The starting design is a 66-residue minibinder that lays a short strand and a helix against a lytic transglycosylase from Rhodanobacter. All structures and effects described here come from computation, and none has been measured in an experiment.

Target sequence: MPAMAVPALATIAPAPAIEPTVSSAARPGAAETDRSLLSDVSTMDLMMPIEEPDLDITSRQSLWSEIGKASGVDPLLLYSVALVESKALYPDGRVAPTPWLFRVNDHLVRGDRHDVQLAMAAASQFGSPVQDVGIMQVYYPMHRDAVRDPLTLLNPRTNITVAAKILHDGMHQTRDRVLGVGYYHSHTPTLARDYGTAVLTVYQRLNALHRKPGRGQVRAR

Starting binder: KEIYFFRFFDGSGSEDDIIMNNAFSDAFIERAYRGVSSSPEDFFKELNDAKKRAEKKIKKRRKKAR

Predicted starting complex, target first:
Amino acid sequence: MPAMAVPALATIAPAPAIEPTVSSAARPGAAETDRSLLSDVSTMDLMMPIEEPDLDITSRQSLWSEIGKASGVDPLLLYSVALVESKALYPDGRVAPTPWLFRVNDHLVRGDRHDVQLAMAAASQFGSPVQDVGIMQVYYPMHRDAVRDPLTLLNPRTNITVAAKILHDGMHQTRDRVLGVGYYHSHTPTLARDYGTAVLTVYQRLNALHRKPGRGQVRAR
Amino acid sequence: KEIYFFRFFDGSGSEDDIIMNNAFSDAFIERAYRGVSSSPEDFFKELNDAKKRAEKKIKKRRKKAR
């Protein structure tokens, strides 16, 4: 299948409800004007091993299941938030949440693992204001006490663990499930309801798929 | 070779934007959960069909708002 099929999918995607702040700049170094920094981070990435966690939502041993159980949050609900926050279409046709994005100085940086790790290391080195980070889009400034280096918050285990606590605590502030889930995004009631509705719509559909397991037994890798 | 990111849907935006994003949601969620089980052409056709349904729904809403 030619790459044309993937770009056609991108053109099918609807116009954004909110202006994407970093739509054309997937990463600071995407223009390749800073080739030496990309090379340096690639070397550093090889020397700084990053855990390769099981992010397959259908796996009983997935990070979603592990962290969900530990945090008292339904793993499918955690995954629903991840899909809302970071879903991506990969070249092999797979759809999944991705760890490889963050927002800095209001610009969304995204790409593959190496490009994003390079961009984050550079942002951290230059003191740039890192904001939403990683697979759950955790807002780094609110978590500097627990996570001192935003590069570590890019790590899926750390990211999902912090996010699960945020989601859990928000849900326990109210009996209104929509608002409680929405508190992950905002405590402004209208924004919380919009977000909670979006997440719970995804969650309901995942539960429906989960209850019909026959075709989900064949997982391509 | 490229990863294509889709706009984050936080539930905000115009009603038309919400309708359009919701129309794609089933296709993306199913593919995320069940994996790659159809050709790219079939997937794009499914997305196109969903887009058409969303456009019809938007037209119907706009007529009622008149």

The binder's strand pairs with the target through a backbone hydrogen bond from its Tyr4 to target Leu89, and its Phe5 rests against target Ala88, Thr98 and Arg110, among others. On the binder's first helix, Ile29 meets target Val202, Arg205 and Leu206, while Asp26 forms a salt bridge with that arginine. Further along, binder Ala32 sits against target Leu83 and Val95, and binder Tyr33 lies among target Ile57, Thr58, Leu206 and Leu209, hydrogen bonding to His210. This design is the current lead until a variant beats it.

The first variant, F43V in the binder's second helix, is predicted to bind far worse. Phe43 has no steady contact with the target, yet with valine there the model cannot place the binder reliably. Lost contacts don't explain this. Perhaps the ring supports the binder's own fold, which a smaller, beta-branched residue might do poorly in a helix.

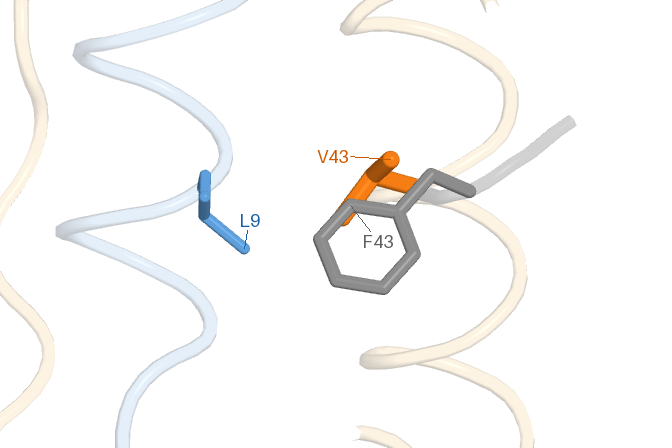
F43V near target Leu9, with the variant overlaid on the earlier pose, the old side chain in gray, the new one in orange and target residues in blue. Only one of the repeated predictions is pictured each time, with dashes for its possible hydrogen bonds; the text counts only contacts that most of the models share.

With I3V, F5Y and R7K together, computed binding goes down. The binder shifts, and its Val3 keeps target Tyr90 while trading Asp112 for Pro91. Binder Tyr5 retains target Leu101 and Arg110 and adds Leu108, but loses Ala88, Thr98 and Gly111. Binder Lys7 gains a salt bridge to target Glu85. Disturbed packing around the strand may outweigh that new charge pair, though no swap is tested alone.

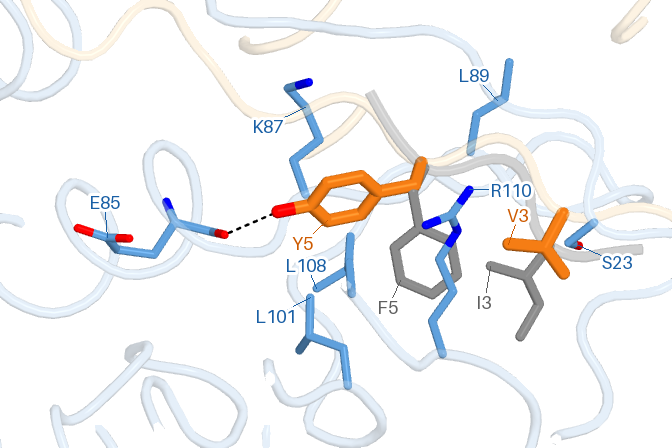
F5Y and I3V, with target residues including Leu89, Leu101, Leu108 and Arg110.

Combining F24L, R34Y and E46S gives a poorer predicted binder. In the current lead, Phe24 rests on target Ile12, Arg34 hydrogen bonds to the backbone of target Lys212, and Glu46 makes no lasting contact. The variant has no dependable pose, so weakening either interaction is only a possible cause.

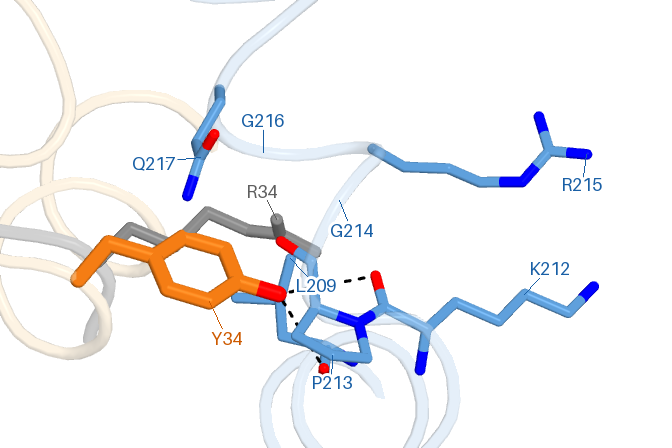
R34Y beside target Leu209 and the stretch from Lys212 to Gln217.

M20Y, in the first helix, leaves the design less likely to bind, by the model. Binder Met20 has no consistent partner on the target, and with tyrosine the placement becomes uncertain. The contacts offer no explanation.

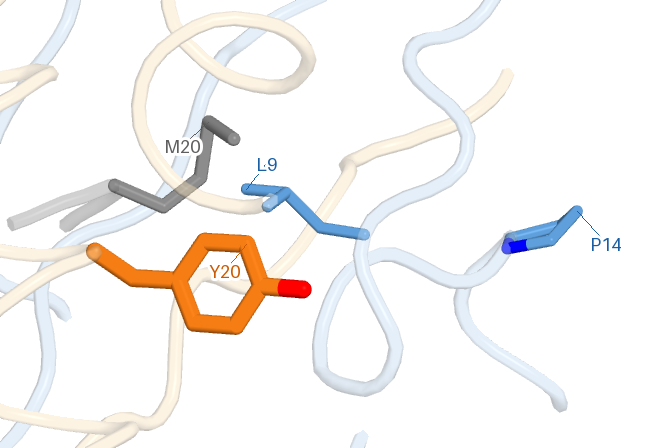
M20Y with target Leu9 and Pro14.

The pair S12T and F24H is predicted to bind worse. Binder Ser12 only grazes target Asp194, Phe24 lies on target Ile12, and the variant finds no clear pose. Both variants that replace Phe24 lose ground, which suggests its large nonpolar ring is useful, but each carries other swaps.

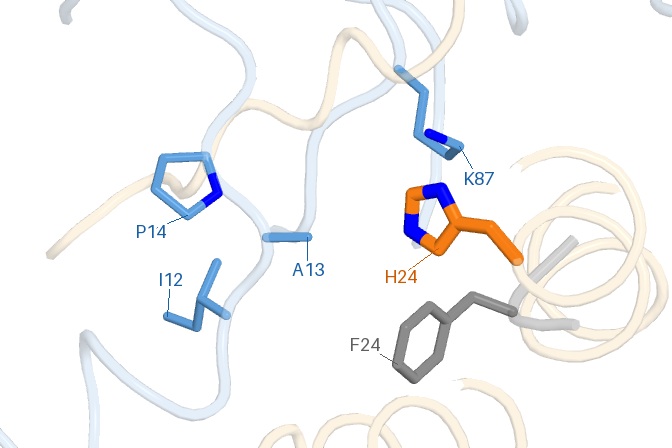
F24H with target Ile12, Ala13, Pro14 and Lys87.

With E2K, S12F and N21W, computed binding goes up. Binder Lys2 stays as peripheral as the glutamate was. Phe12, in a binder loop, now covers target Asp194, Thr197 and Ala198 and makes a backbone hydrogen bond to Asp194. Where binder Asn21 had no steady contact, tryptophan reaches target Val84, Ala198, Thr201 and Val202 and hydrogen bonds to the Ala198 backbone.

The pose shifts, bringing binder Phe9 onto target Tyr195 at the cost of some packing by binder Phe28 and Glu30. The new rings plausibly help because the small side chains on this target helix leave room for broad, flat groups, although their shares can't be separated. All three swaps carry forward in the current lead.

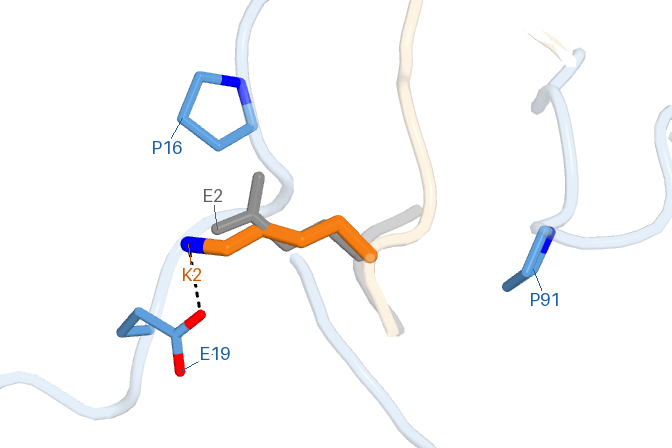
E2K with target Pro16, Glu19 and Pro91.

G11E, D26P and F28L together make a much poorer predicted binder. Binder Gly11 barely reaches the target, but Asp26 pairs with target Arg205 and Phe28 leans on target Lys87. The variant cannot be placed with confidence. Proline removes the charge and the backbone NH that a helix uses, so it is a reasonable suspect, though losing the flexible glycine or the ring could also matter.

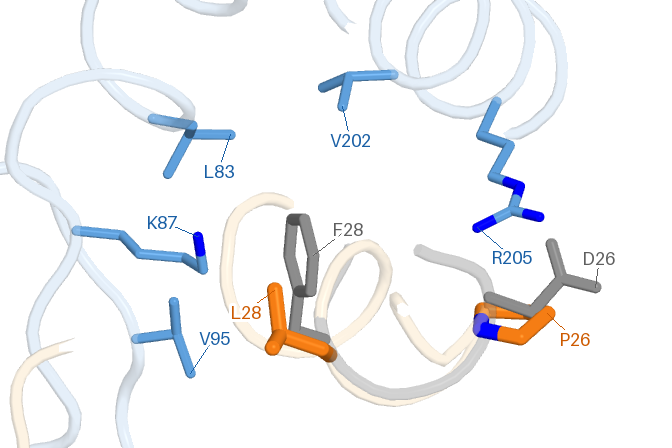
F28L and D26P with target Leu83, Lys87, Val95, Val202 and Arg205.

R7Y with F12R leaves computed binding about the same. Binder Arg7 sits near the like charge of target Arg103, whereas tyrosine, in a shifted pose, settles against target Ser86, Leu101, Leu108 and Arg110. Meanwhile, binder Arg12 gives up the phenylalanine's packing and only brushes target Asp194. A gain and a loss may be cancelling, and neither swap is kept.

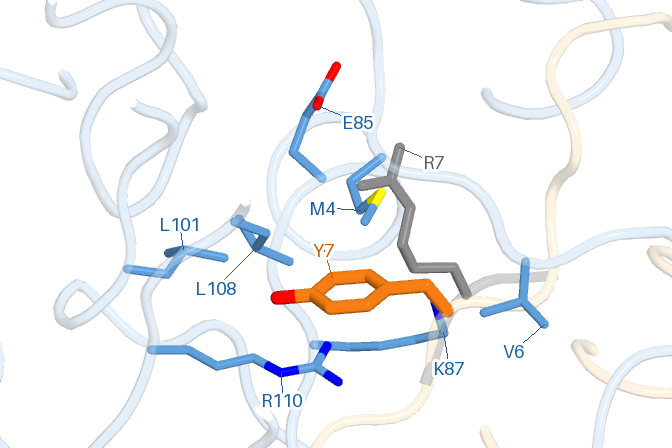
R7Y with target residues including Glu85, Leu101, Leu108 and Arg110.

The variant carrying F12N, D26Y and F28K is far less likely to bind, by the model. No reliable pose emerges. The swaps remove the ring on target Thr197 and Ala198, take away the acid paired with target Arg205, and put a positive charge where the binder meets target Lys87. Any of these could contribute.

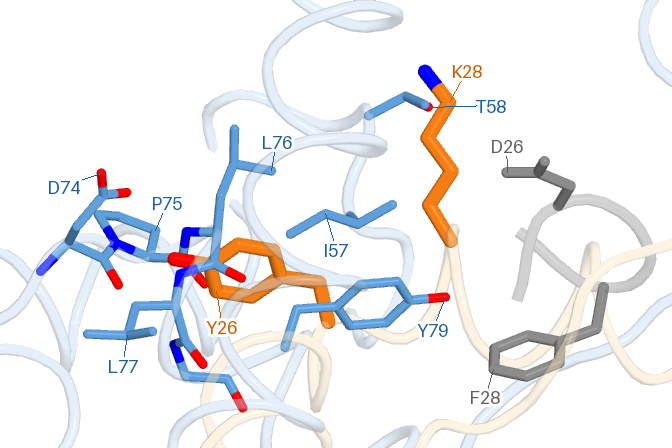
D26Y and F28K overlaid on the earlier pose, with target Ile57, Thr58 and Asp74 through Tyr79.

For F9I, F43N and K51N, computed binding goes down sharply. In the current lead, Phe9 lies on target Asp194, Tyr195 and Ala198, Phe43 now touches target Leu89 and Val95, and Lys51 meets target Leu9. The variant's placement is unresolved. The drop agrees with the earlier sensitivity of binder Phe43, but can't be assigned to that position alone.

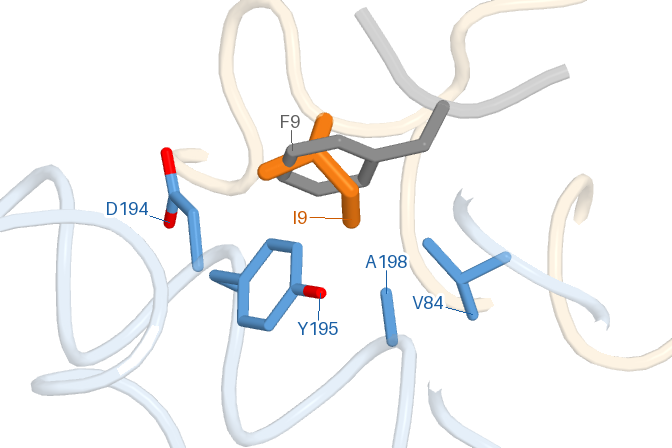
F9I overlaid on the earlier pose, with target Val84, Asp194, Tyr195 and Ala198.

A variant with N22T, D26Q and A32Y is predicted to bind much worse. Binder Asn22 hardly touches target Thr201, while Asp26 supplies the salt bridge to target Arg205. Binder Ala32 fits against target Leu83 and Val95, with a backbone hydrogen bond to Tyr79. Tyrosine may be too large for that spot, and glutamine can't form a salt bridge, but there is no trustworthy pose to check either explanation.

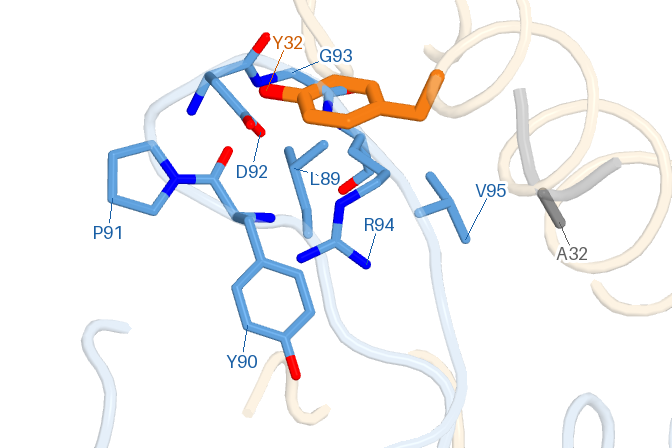
A32Y overlaid on the earlier pose, with target Leu89 through Val95.

I29V plus N48D yields a far better predicted binder. Binder Val29 touches the same target residues as the isoleucine, namely Val202, Arg205 and Leu206. Binder Asp48 just skims target Pro7, where the asparagine had no steady contact. The pose shifts, and binder Ala32 loses its hydrogen bond to target Tyr79. These contacts don't account for so large a gain, though a side chain one carbon smaller might let the helix seat differently. Both swaps join the current lead.

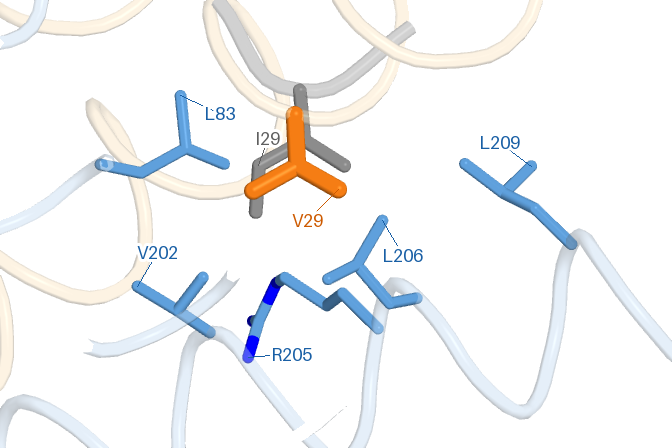
I29V with target Leu83, Val202, Arg205, Leu206 and Leu209.

On its own, F12W is predicted to bind worse. Tryptophan keeps the phenylalanine's contacts with target Asp194, Thr197 and Ala198, and even adds a hydrogen bond to the Asp194 backbone. The reason for the loss isn't evident, which is a useful reminder that an extra hydrogen bond need not improve a design. Binder Phe12 stays.

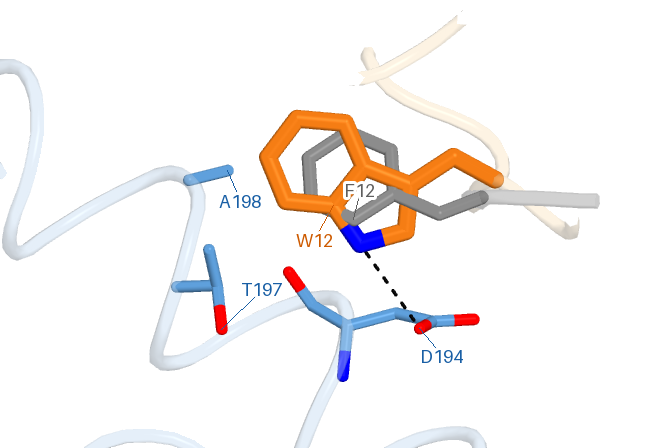
F12W with target Asp194, Thr197 and Ala198.

The single swap F8K makes the design more likely to bind, by the model. Binder Phe8 leans on target Lys87, whereas lysine forms a salt bridge with target Glu85, hydrogen bonds to Gln137 and lies against Leu108. Binder Phe6 also gains a backbone hydrogen bond to target Arg110. Lysine seems to suit this mixed patch, offering a hydrocarbon stem to the leucine and a charged tip to the polar groups. This variant becomes the current lead.

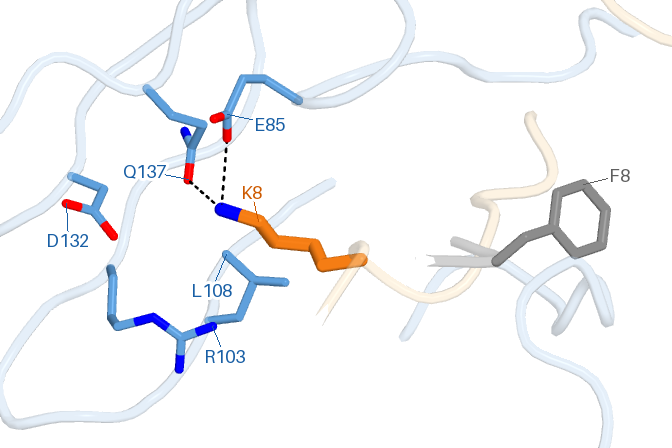
F8K with the old binder overlaid on the new pose, showing target Glu85, Arg103, Leu108, Asp132 and Gln137.

With K2I, F9A and F28I, computed binding falls a long way. Binder Ile2 gains packing on target Ala88, Tyr90 and Thr98, and the shifted pose adds backbone pairing around the strand. However, binder Ala9 loses target Asp194, Tyr195 and Ala198 and scarcely reaches Val84. Binder Ile28 keeps target Lys87 but misses Val202, which Phe28 touches in the current lead, and binder Lys8 lets go of target Leu108 and Gln137. The added contacts apparently can't repay these losses.

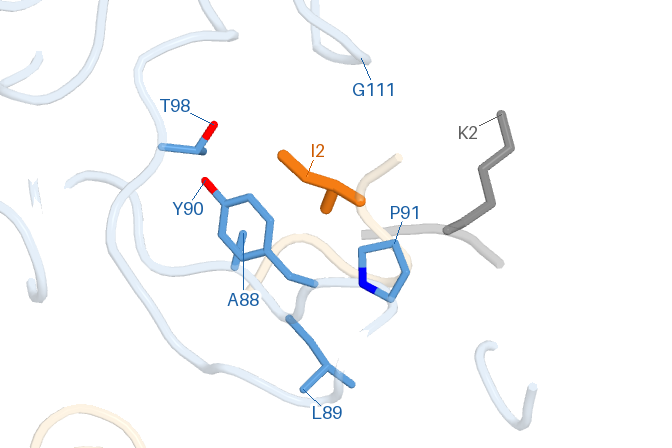
K2I with the old binder overlaid on the new pose, showing target Ala88 through Pro91, Thr98 and Gly111.

V36I and K51E together are predicted to bind about as well as the current lead. Either residue at binder position 36 only skirts target Asp92, Gly93 and Arg94, and position 51 has no steady contact before or after. Both sites appear peripheral in this pose, and the swaps are not carried forward.

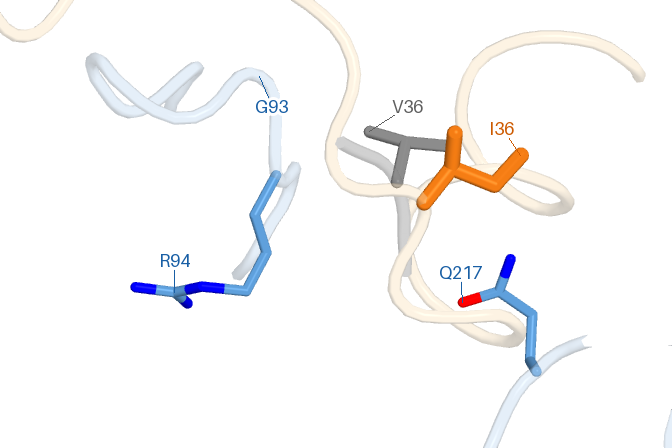
V36I with target Gly93, Arg94 and Gln217.

The best design overall carries E2K, F8K, S12F, N21W, I29V and N48D. It is predicted to bind far better than the start, and its interface is modelled with confidence.

Final binder: KKIYFFRKFDGFGSEDDIIMWNAFSDAFVERAYRGVSSSPEDFFKELDDAKKRAEKKIKKRRKKAR

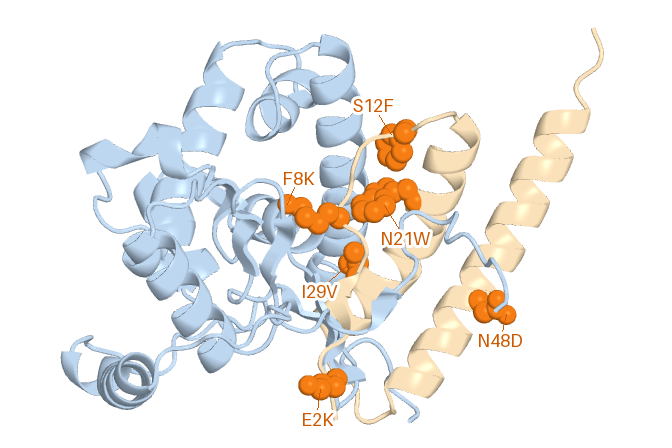
The whole final complex, with the target in pale blue, the binder in pale orange and the side chains that differ from the start as orange spheres.

For this target, the predictions favor a binder that pairs a strand with target Leu89 and covers the target helix from Asp194 to His210 with mostly nonpolar side chains. Binder Tyr4, Phe5 and Phe6 supply the strand, while Phe9, Phe12 and Trp21 gather their rings around target Ala198. Along the binder's first helix, the favored design has an aromatic Phe28, a compact Val29, a small Ala32 and a Tyr33 that hydrogen bonds to target His210. Charge is matched by binder Lys8 against target Glu85, the only gain traced to a single swap, and by an acid near target Arg205, a role that passes from binder Asp26 to Glu30.

The predictions argue against shrinking binder Phe43, enlarging Phe12 to tryptophan or putting tyrosine at position 20. Less certainly, because those swaps come in groups, they also discourage removing the binder's rings at 9, 24 and 28, replacing Asp26, or adding bulk at Ala32.